Reading a minibinder interface on a glutaredoxin-like protein

The binder covers a patch of loops, with adjoining stretches of helix and strand, on a glutaredoxin-like protein from Percomorphaceae. On this surface a tryptophan, a proline, a leucine and a histidine lie among charged side chains. The binder, an 82-residue miniprotein, meets it with two helices and a loop.

Target sequence: MFFLKTFLLCEPASLQLLRLCSTSTLPILTLFTKDPCPLCDDAKEVLELFKHRQVDISLPENRVWLDRYRWDIPVFHWNGQLVMKHRVDVPLLDRLLKDAEAPRT

Starting binder sequence: SGSSKEDEEMLEDVQMMMQKPLKKAGDDELREDVSDVFKKYEDEEEFKELAKEAKKKLKKSKDPRKVIKEFIKKARKKLGDS

The two are predicted to dock like this:
């Protein structure tokens, strides 16, 4: 669970303060997608109940993402880290959301 | 060879025709194999021909996993580094 350790180890005092004041700005689920993509459409339906950002890899400004993920979409990042591909793993997503809401110990 | 826009769209369509039944079956290993061969061989003319053949077989087949396994095996055999 590399991203969880990075979250805990990164600037613990400053990060804790930012988390309490503006936690909605850090844990972001990002869907990398393209049209047409039936699997991406399925993922969007699952994610309809969850806040997320979408990155259209077909846009010229996203060429790096197109080169990297063209044959892997849908691809999902959590707080900038790759966490799943091809489909939404709902148990994993629920765990990520729960961990982001938990108080730090 | 320079890939045409039509070739790219054909490859994307075939790849999705393969990934959709594999998602339904929960066969994550075979889904990774599909993504791997498309990533490795997308510019090869012989791969494009294999993909067109696989597309035709997928339209007629009641067993898409068998067609997909055969496609991956052919692609790796014909195009794999030797």
């Amino acid at each position: 669970m590399f991203f969880l350790k990075t979250f805990l180890l990164c600037e613990p005092a400053s990060l804790q303060l930012l988390r309490l004041c503006s936690t909605s700005t850090l844990p972001i689920l990002t869907l990398f997608t393209k049209d047409p993509c039936p699997l991406c459409d399925d993922a969007k339906e699952v994610l309809e109940l969850f806040k997320h950002r979408q990155v259209d890899i077909s846009l010229p400004e996203n060429r790096v993402w197109l080169d990297r993920y063209r044959w892997d979409i849908p691809v999902f990042h959590w707080n900038g880290q790759l966490v799943m591909k091809h489909r939404v793993d709902v148990p994993l997503l629920d765990r990520l959301l729960k961990d982001a809401e938990a108080p730090r110990t | 060879s320079g890939s045409s826009k039509e070739d790219e769209e054909m490859l994307e369509d075939v790849q999705m025709m393969m990934q959709k039944p594999l998602k339904k079956a929960g066969d994550d290993e075979l889904r990774e194999d599909v993504s791997d061969v498309f990533k490795k061989y997308e510019d090869e003319e012989e791969f494009k021909e294999l993909a067109k053949e696989a597309k035709k077989k997928l339209k007629k087949s009641k067993d898409p996993r068998k067609v997909i396994k055969e496609f991956i095996k052919k692609a790796r055999k014909k195009l794999g580094d030797s």

Every structure and every change in binding described here is predicted, not measured.

At the start, binder Leu11, Glu12, Gln15, Phe38 and Glu42 gather around target Trp71, while binder Met16, Gln19 and Lys23 lie against target Leu39. Each variant is made from the best design so far, called the parent, and is compared with it. Edits are carried forward only when a variant becomes the new parent.

If Phe38Gln goes ahead, the parent is predicted to remain by far the better binder. Phe38, on the binder's second helix, rests against target Trp71, and with glutamine there is no reliable model of the complex. A polar amide is probably a poor substitute for a nonpolar surface against the indole ring.

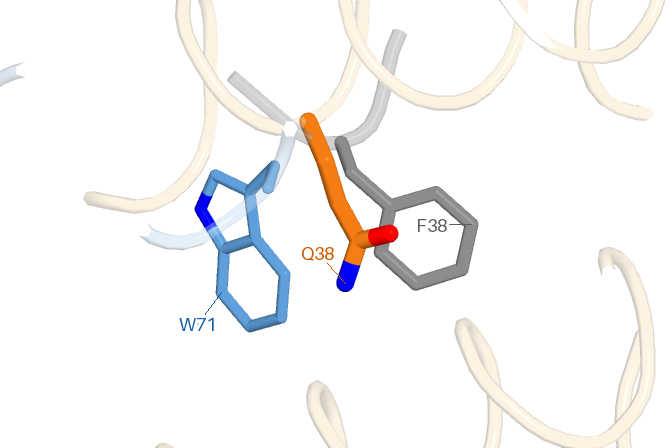
Phe38Gln beside target Trp71, with the old side chain gray, the new one orange and the target blue. Each close-up shows one of several predicted models, with close polar atoms joined by dashes; the text follows the consensus of the predictions, so the two can differ.

Glu12Phe, on the binder's first helix, sends predicted binding up, and this variant becomes the parent. Glutamate forms salt bridges with target Lys34 and Arg70 and touches Trp71. Phenylalanine gives up the bridges but fits against target Lys34, Cys37, Trp71 and Ile73. Filling this largely nonpolar niche seems to be worth more than charge pairs that must compete with water.

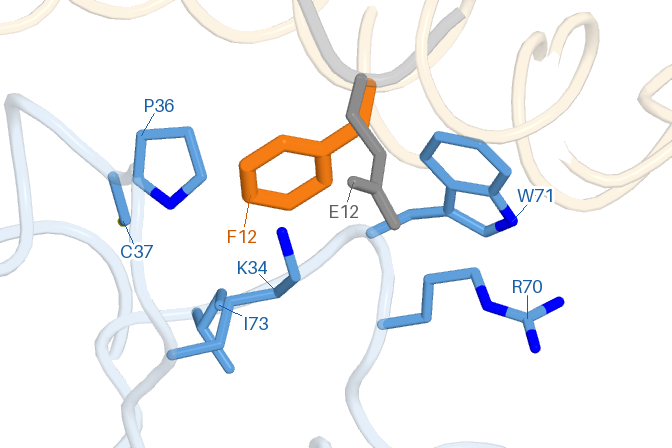
Glu12Phe among target Lys34, Cys37, Arg70, Trp71 and Ile73.

My expectation from the model is that Phe12Asp greatly weakens binding. The ring that fills the niche is gone, and the binder cannot be placed with confidence. Aspartate restores the starting charge, but it is shorter than glutamate and may manage neither the packing nor the salt bridges.

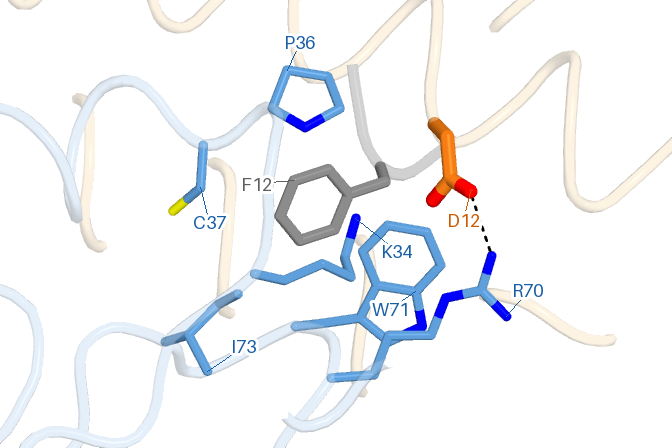
Phe12Asp among target Lys34, Cys37, Arg70, Trp71 and Ile73.

For Gln19Tyr, the model expects binding to fall. In the parent, this first-helix glutamine only grazes target Leu39, Trp71 and His86. A rigid phenol ring may fit that gap badly, though the variant yields no dependable structure to check.

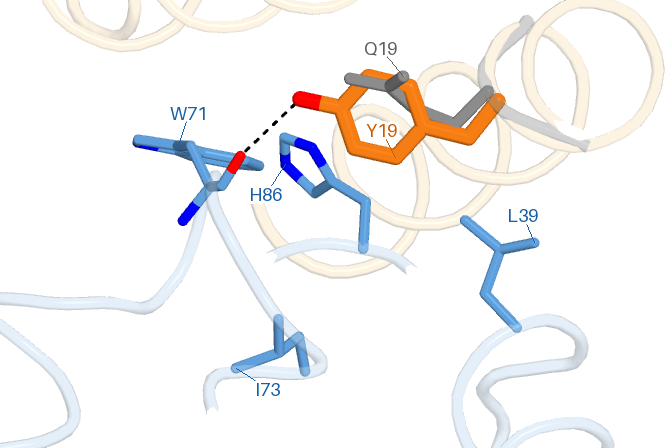
Gln19Tyr near target Leu39, Trp71, Ile73 and His86.

The Glu42Arg variant is predicted to bind the target far worse. Glu42, in a binder loop, pairs with target Arg70 and lies against Trp71, to which it also hydrogen-bonds. Arginine would bring positive charge toward Arg70, a plausible reason why no convincing bound arrangement emerges.

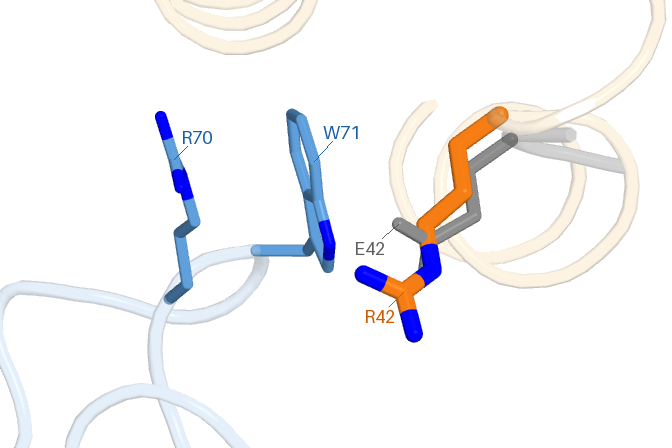
Glu42Arg beside target Arg70 and Trp71.

If Leu11Val and Phe12Tyr are made together, the parent is expected to bind much better than the result. Both original residues touch target Trp71, and the variant's placement is uncertain. Valine shortens the reach of one, while tyrosine adds a hydroxyl to the niche occupied by the other. Either could be responsible.

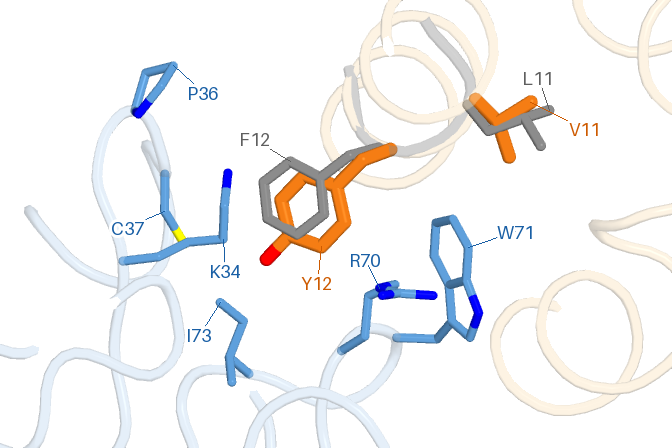
Leu11Val and Phe12Tyr, laid onto the parent's pose, near target Lys34, Cys37, Trp71 and Ile73.

Lys20Met and Lys23Trp, on the binder's first helix, bring predicted binding down. Met20 makes fuller contact with target Leu39 than the lysine does. Trp23 still touches target Arg87, but loses Leu39 and the salt bridge to Asp42. Those losses may outweigh the gain, although the edits are not tested separately.

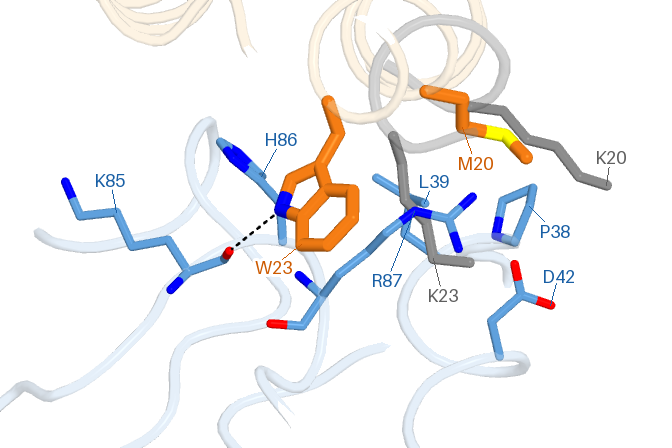
Lys20Met and Lys23Trp near target Pro38, Leu39, Asp42 and Arg87.

My guess, following the prediction, is that Gln19Met with Lys20Glu strengthens binding, and both enter the parent. The old side chains only brush the target. Met19 now settles against target Leu39 and His86, and Glu20 against Pro38. Flexible, nonpolar methionine may adapt to the gap better than glutamine or tyrosine, but this pair alone cannot assign the credit.

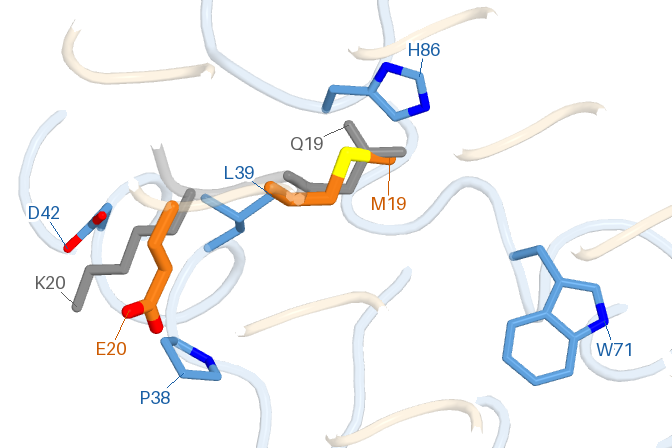
Gln19Met and Lys20Glu near target Pro38, Leu39 and His86.

For Gln15Met with Glu42Leu, the model expects binding to drop. Both positions still touch target Trp71, but neither hydrogen-bonds to it any longer, and Gln15's bond to its backbone may be a useful anchor. Binder Glu20 also leaves target Pro38 and comes near the like-charged Asp42. Any of these changes could contribute.

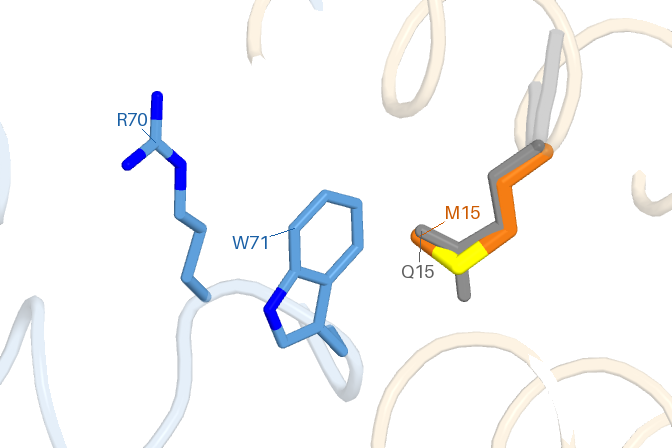
Gln15Met beside target Arg70 and Trp71.

The Arg31Met variant is predicted to bind far better and becomes the parent. Arg31, on the binder's second helix, presses its positive charge close to target Arg87. Methionine lies against target His86 instead, and binder Glu32 gains a hydrogen bond to that histidine, although it also approaches the like-charged target Asp72. Relief of repulsion, together with the new contacts, probably explains the gain.

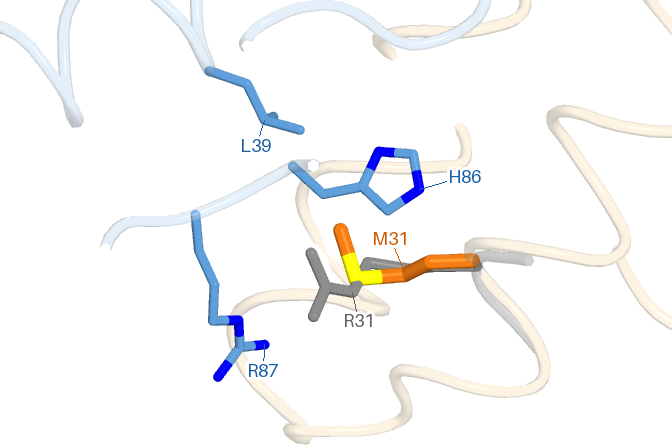
Arg31Met near target Leu39, His86 and Arg87.

If Glu20Ala and Glu42His go ahead, predicted binding roughly matches that of the parent, which stays. Ala20 gives up target Pro38 and merely skims Leu39, while His42 stays against Trp71 without the hydrogen bond. Neither glutamate seems indispensable, unless the edits offset each other.

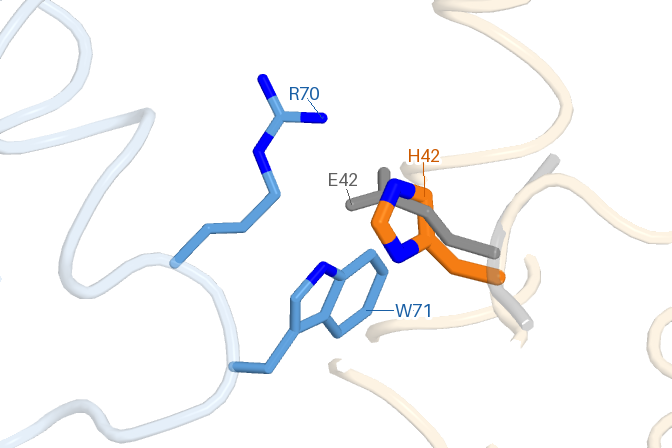
Glu42His beside target Arg70 and Trp71.

Met19Gln on the binder lowers predicted binding. Glutamine keeps target Leu39 but loses His86, and binder Glu20 slips off Pro38. Binder Lys39 also moves away from the like-charged target Lys85, evidently without making up the loss. This reversal isolates position 19 and supports a contribution from the methionine itself.

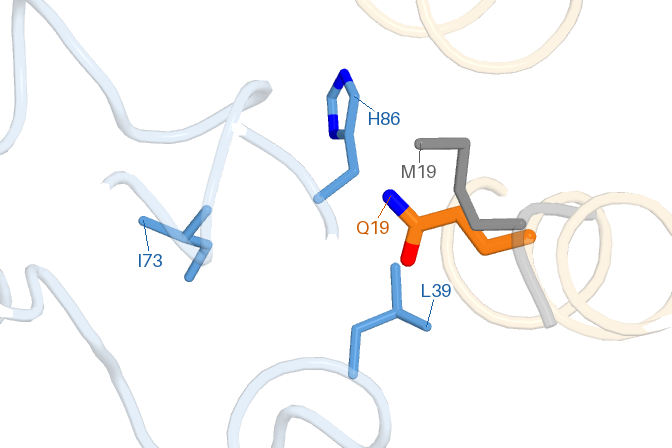
Met19Gln near target Leu39, Ile73 and His86.

My reading of the prediction is that Phe38Met leaves binding about unchanged, so the parent keeps phenylalanine. Either side chain rests on target Trp71. Set beside the glutamine result, this suggests that the position needs nonpolar bulk, which need not be aromatic.

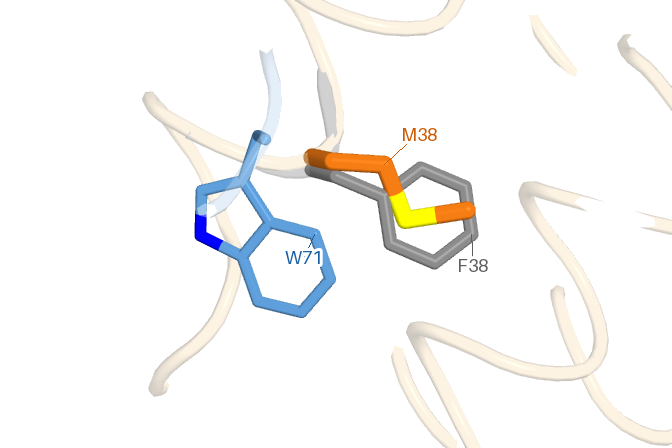
Phe38Met beside target Trp71.

For Met16Ile with Met31Ser, the model expects binding to fall sharply. The edited positions keep their partners, target Pro38 and Leu39 for Ile16 and His86 for Ser31. Elsewhere, however, binder Met19 loses His86 and Glu20 loses Pro38. Branched isoleucine or small, polar serine may disturb the neighboring packing, and their effects cannot be separated here.

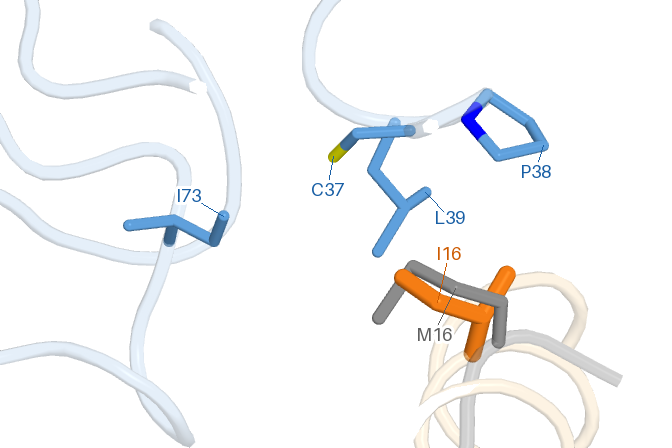
Met16Ile near target Cys37, Pro38, Leu39 and Ile73.

The Glu20Ile variant is predicted to bind much worse. Glutamate touches target Pro38, whereas isoleucine gives no trustworthy complex. Losing that contact hardly explains the result, since the alanine variant loses it too. Isoleucine's branching next to the backbone may be awkward at this point in the helix.

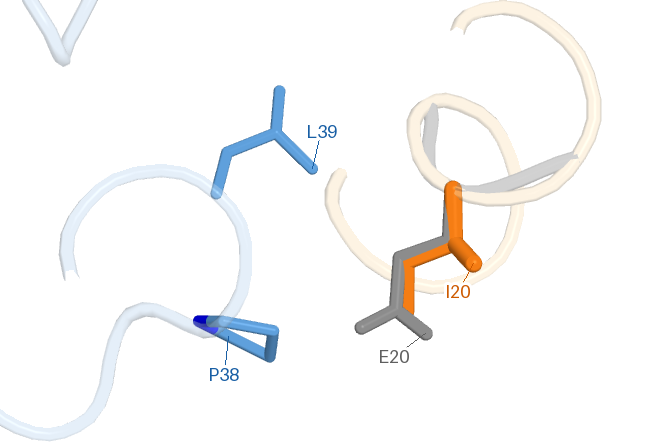
Glu20Ile, laid onto the parent's pose, near target Pro38 and Leu39.

If Leu22Glu is made, the parent is expected to be the far stronger binder. Neither side chain makes steady contact with the target, yet the binder shifts. Its Phe12 leaves target Lys34, Cys37 and Trp71 for Pro36, while its Asp7 and Glu8 move onto Trp71. Leucine may support the binder's own fold, so that a charge here disturbs the interface indirectly.

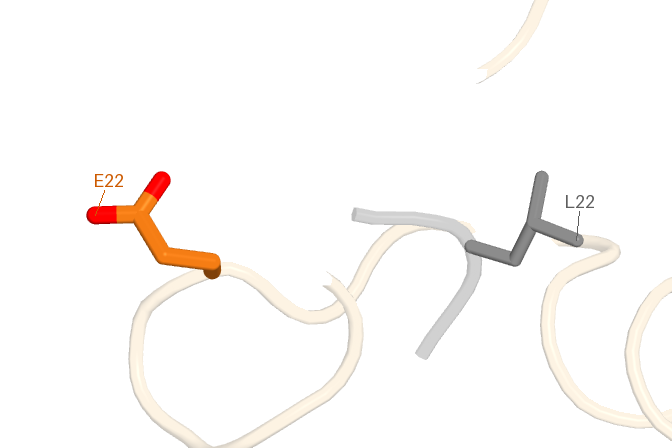
Leu22Glu, with the parent laid onto the new pose and no target residue near enough to draw.

Gln15Phe and Lys23Val on the binder leave predicted binding about flat, and the parent stays. Phe15 keeps target Trp71 without the backbone hydrogen bond, and Val23 keeps Leu39 and Arg87 without the bridge to Asp42. Binder Met16 gains target Cys37, while binder Glu8 loses its bridge to Arg70 and Met19 loses Leu39. Nonpolar packing may compensate, but the contacts do not fully explain the tie.

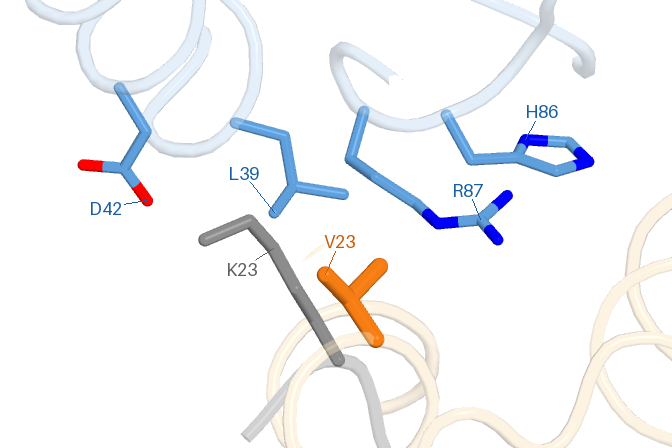
Lys23Val near target Leu39, Asp42, His86 and Arg87.

The best design overall carries Glu12Phe, Gln19Met, Lys20Glu and Arg31Met. It has a confidently modelled interface and is predicted to bind far better than the start.

Final binder sequence: SGSSKEDEEMLFDVQMMMMEPLKKAGDDELMEDVSDVFKKYEDEEEFKELAKEAKKKLKKSKDPRKVIKEFIKKARKKLGDS

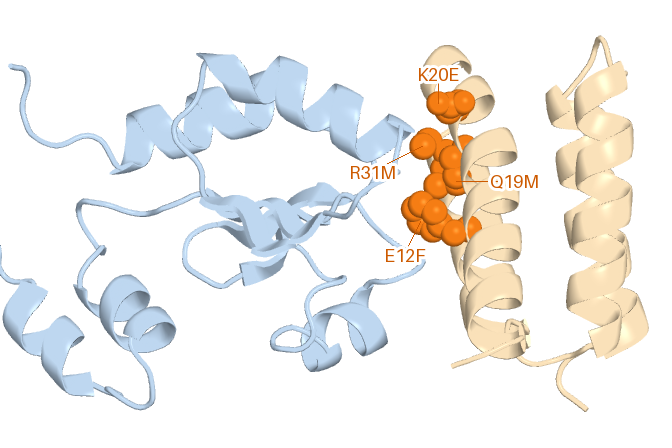
The final complex, with the target pale blue, the binder pale orange and the side chains that differ from the start as orange spheres.

The predictions favor a binder that surrounds target Trp71 and extends nonpolar packing across Leu39 and His86. On the binder, that means phenylalanine at 12, methionine at 19 and 31, and phenylalanine or methionine at 38. Leu11 and Met16 are sensible to keep, though each is changed only alongside another edit. Binder Gln15, Lys23 and Glu42 supply polar contacts that some paired replacements can do without, and position 20 takes glutamate or, in one pairing, alanine.

The predictions disfavor arginine at binder positions 31 and 42, where it faces a target arginine, as well as acidic residues at 12, glutamine at 38, tyrosine or glutamine at 19 and isoleucine at 20. They also favor keeping leucine over glutamate at 22, even though that residue makes no lasting contact with the target.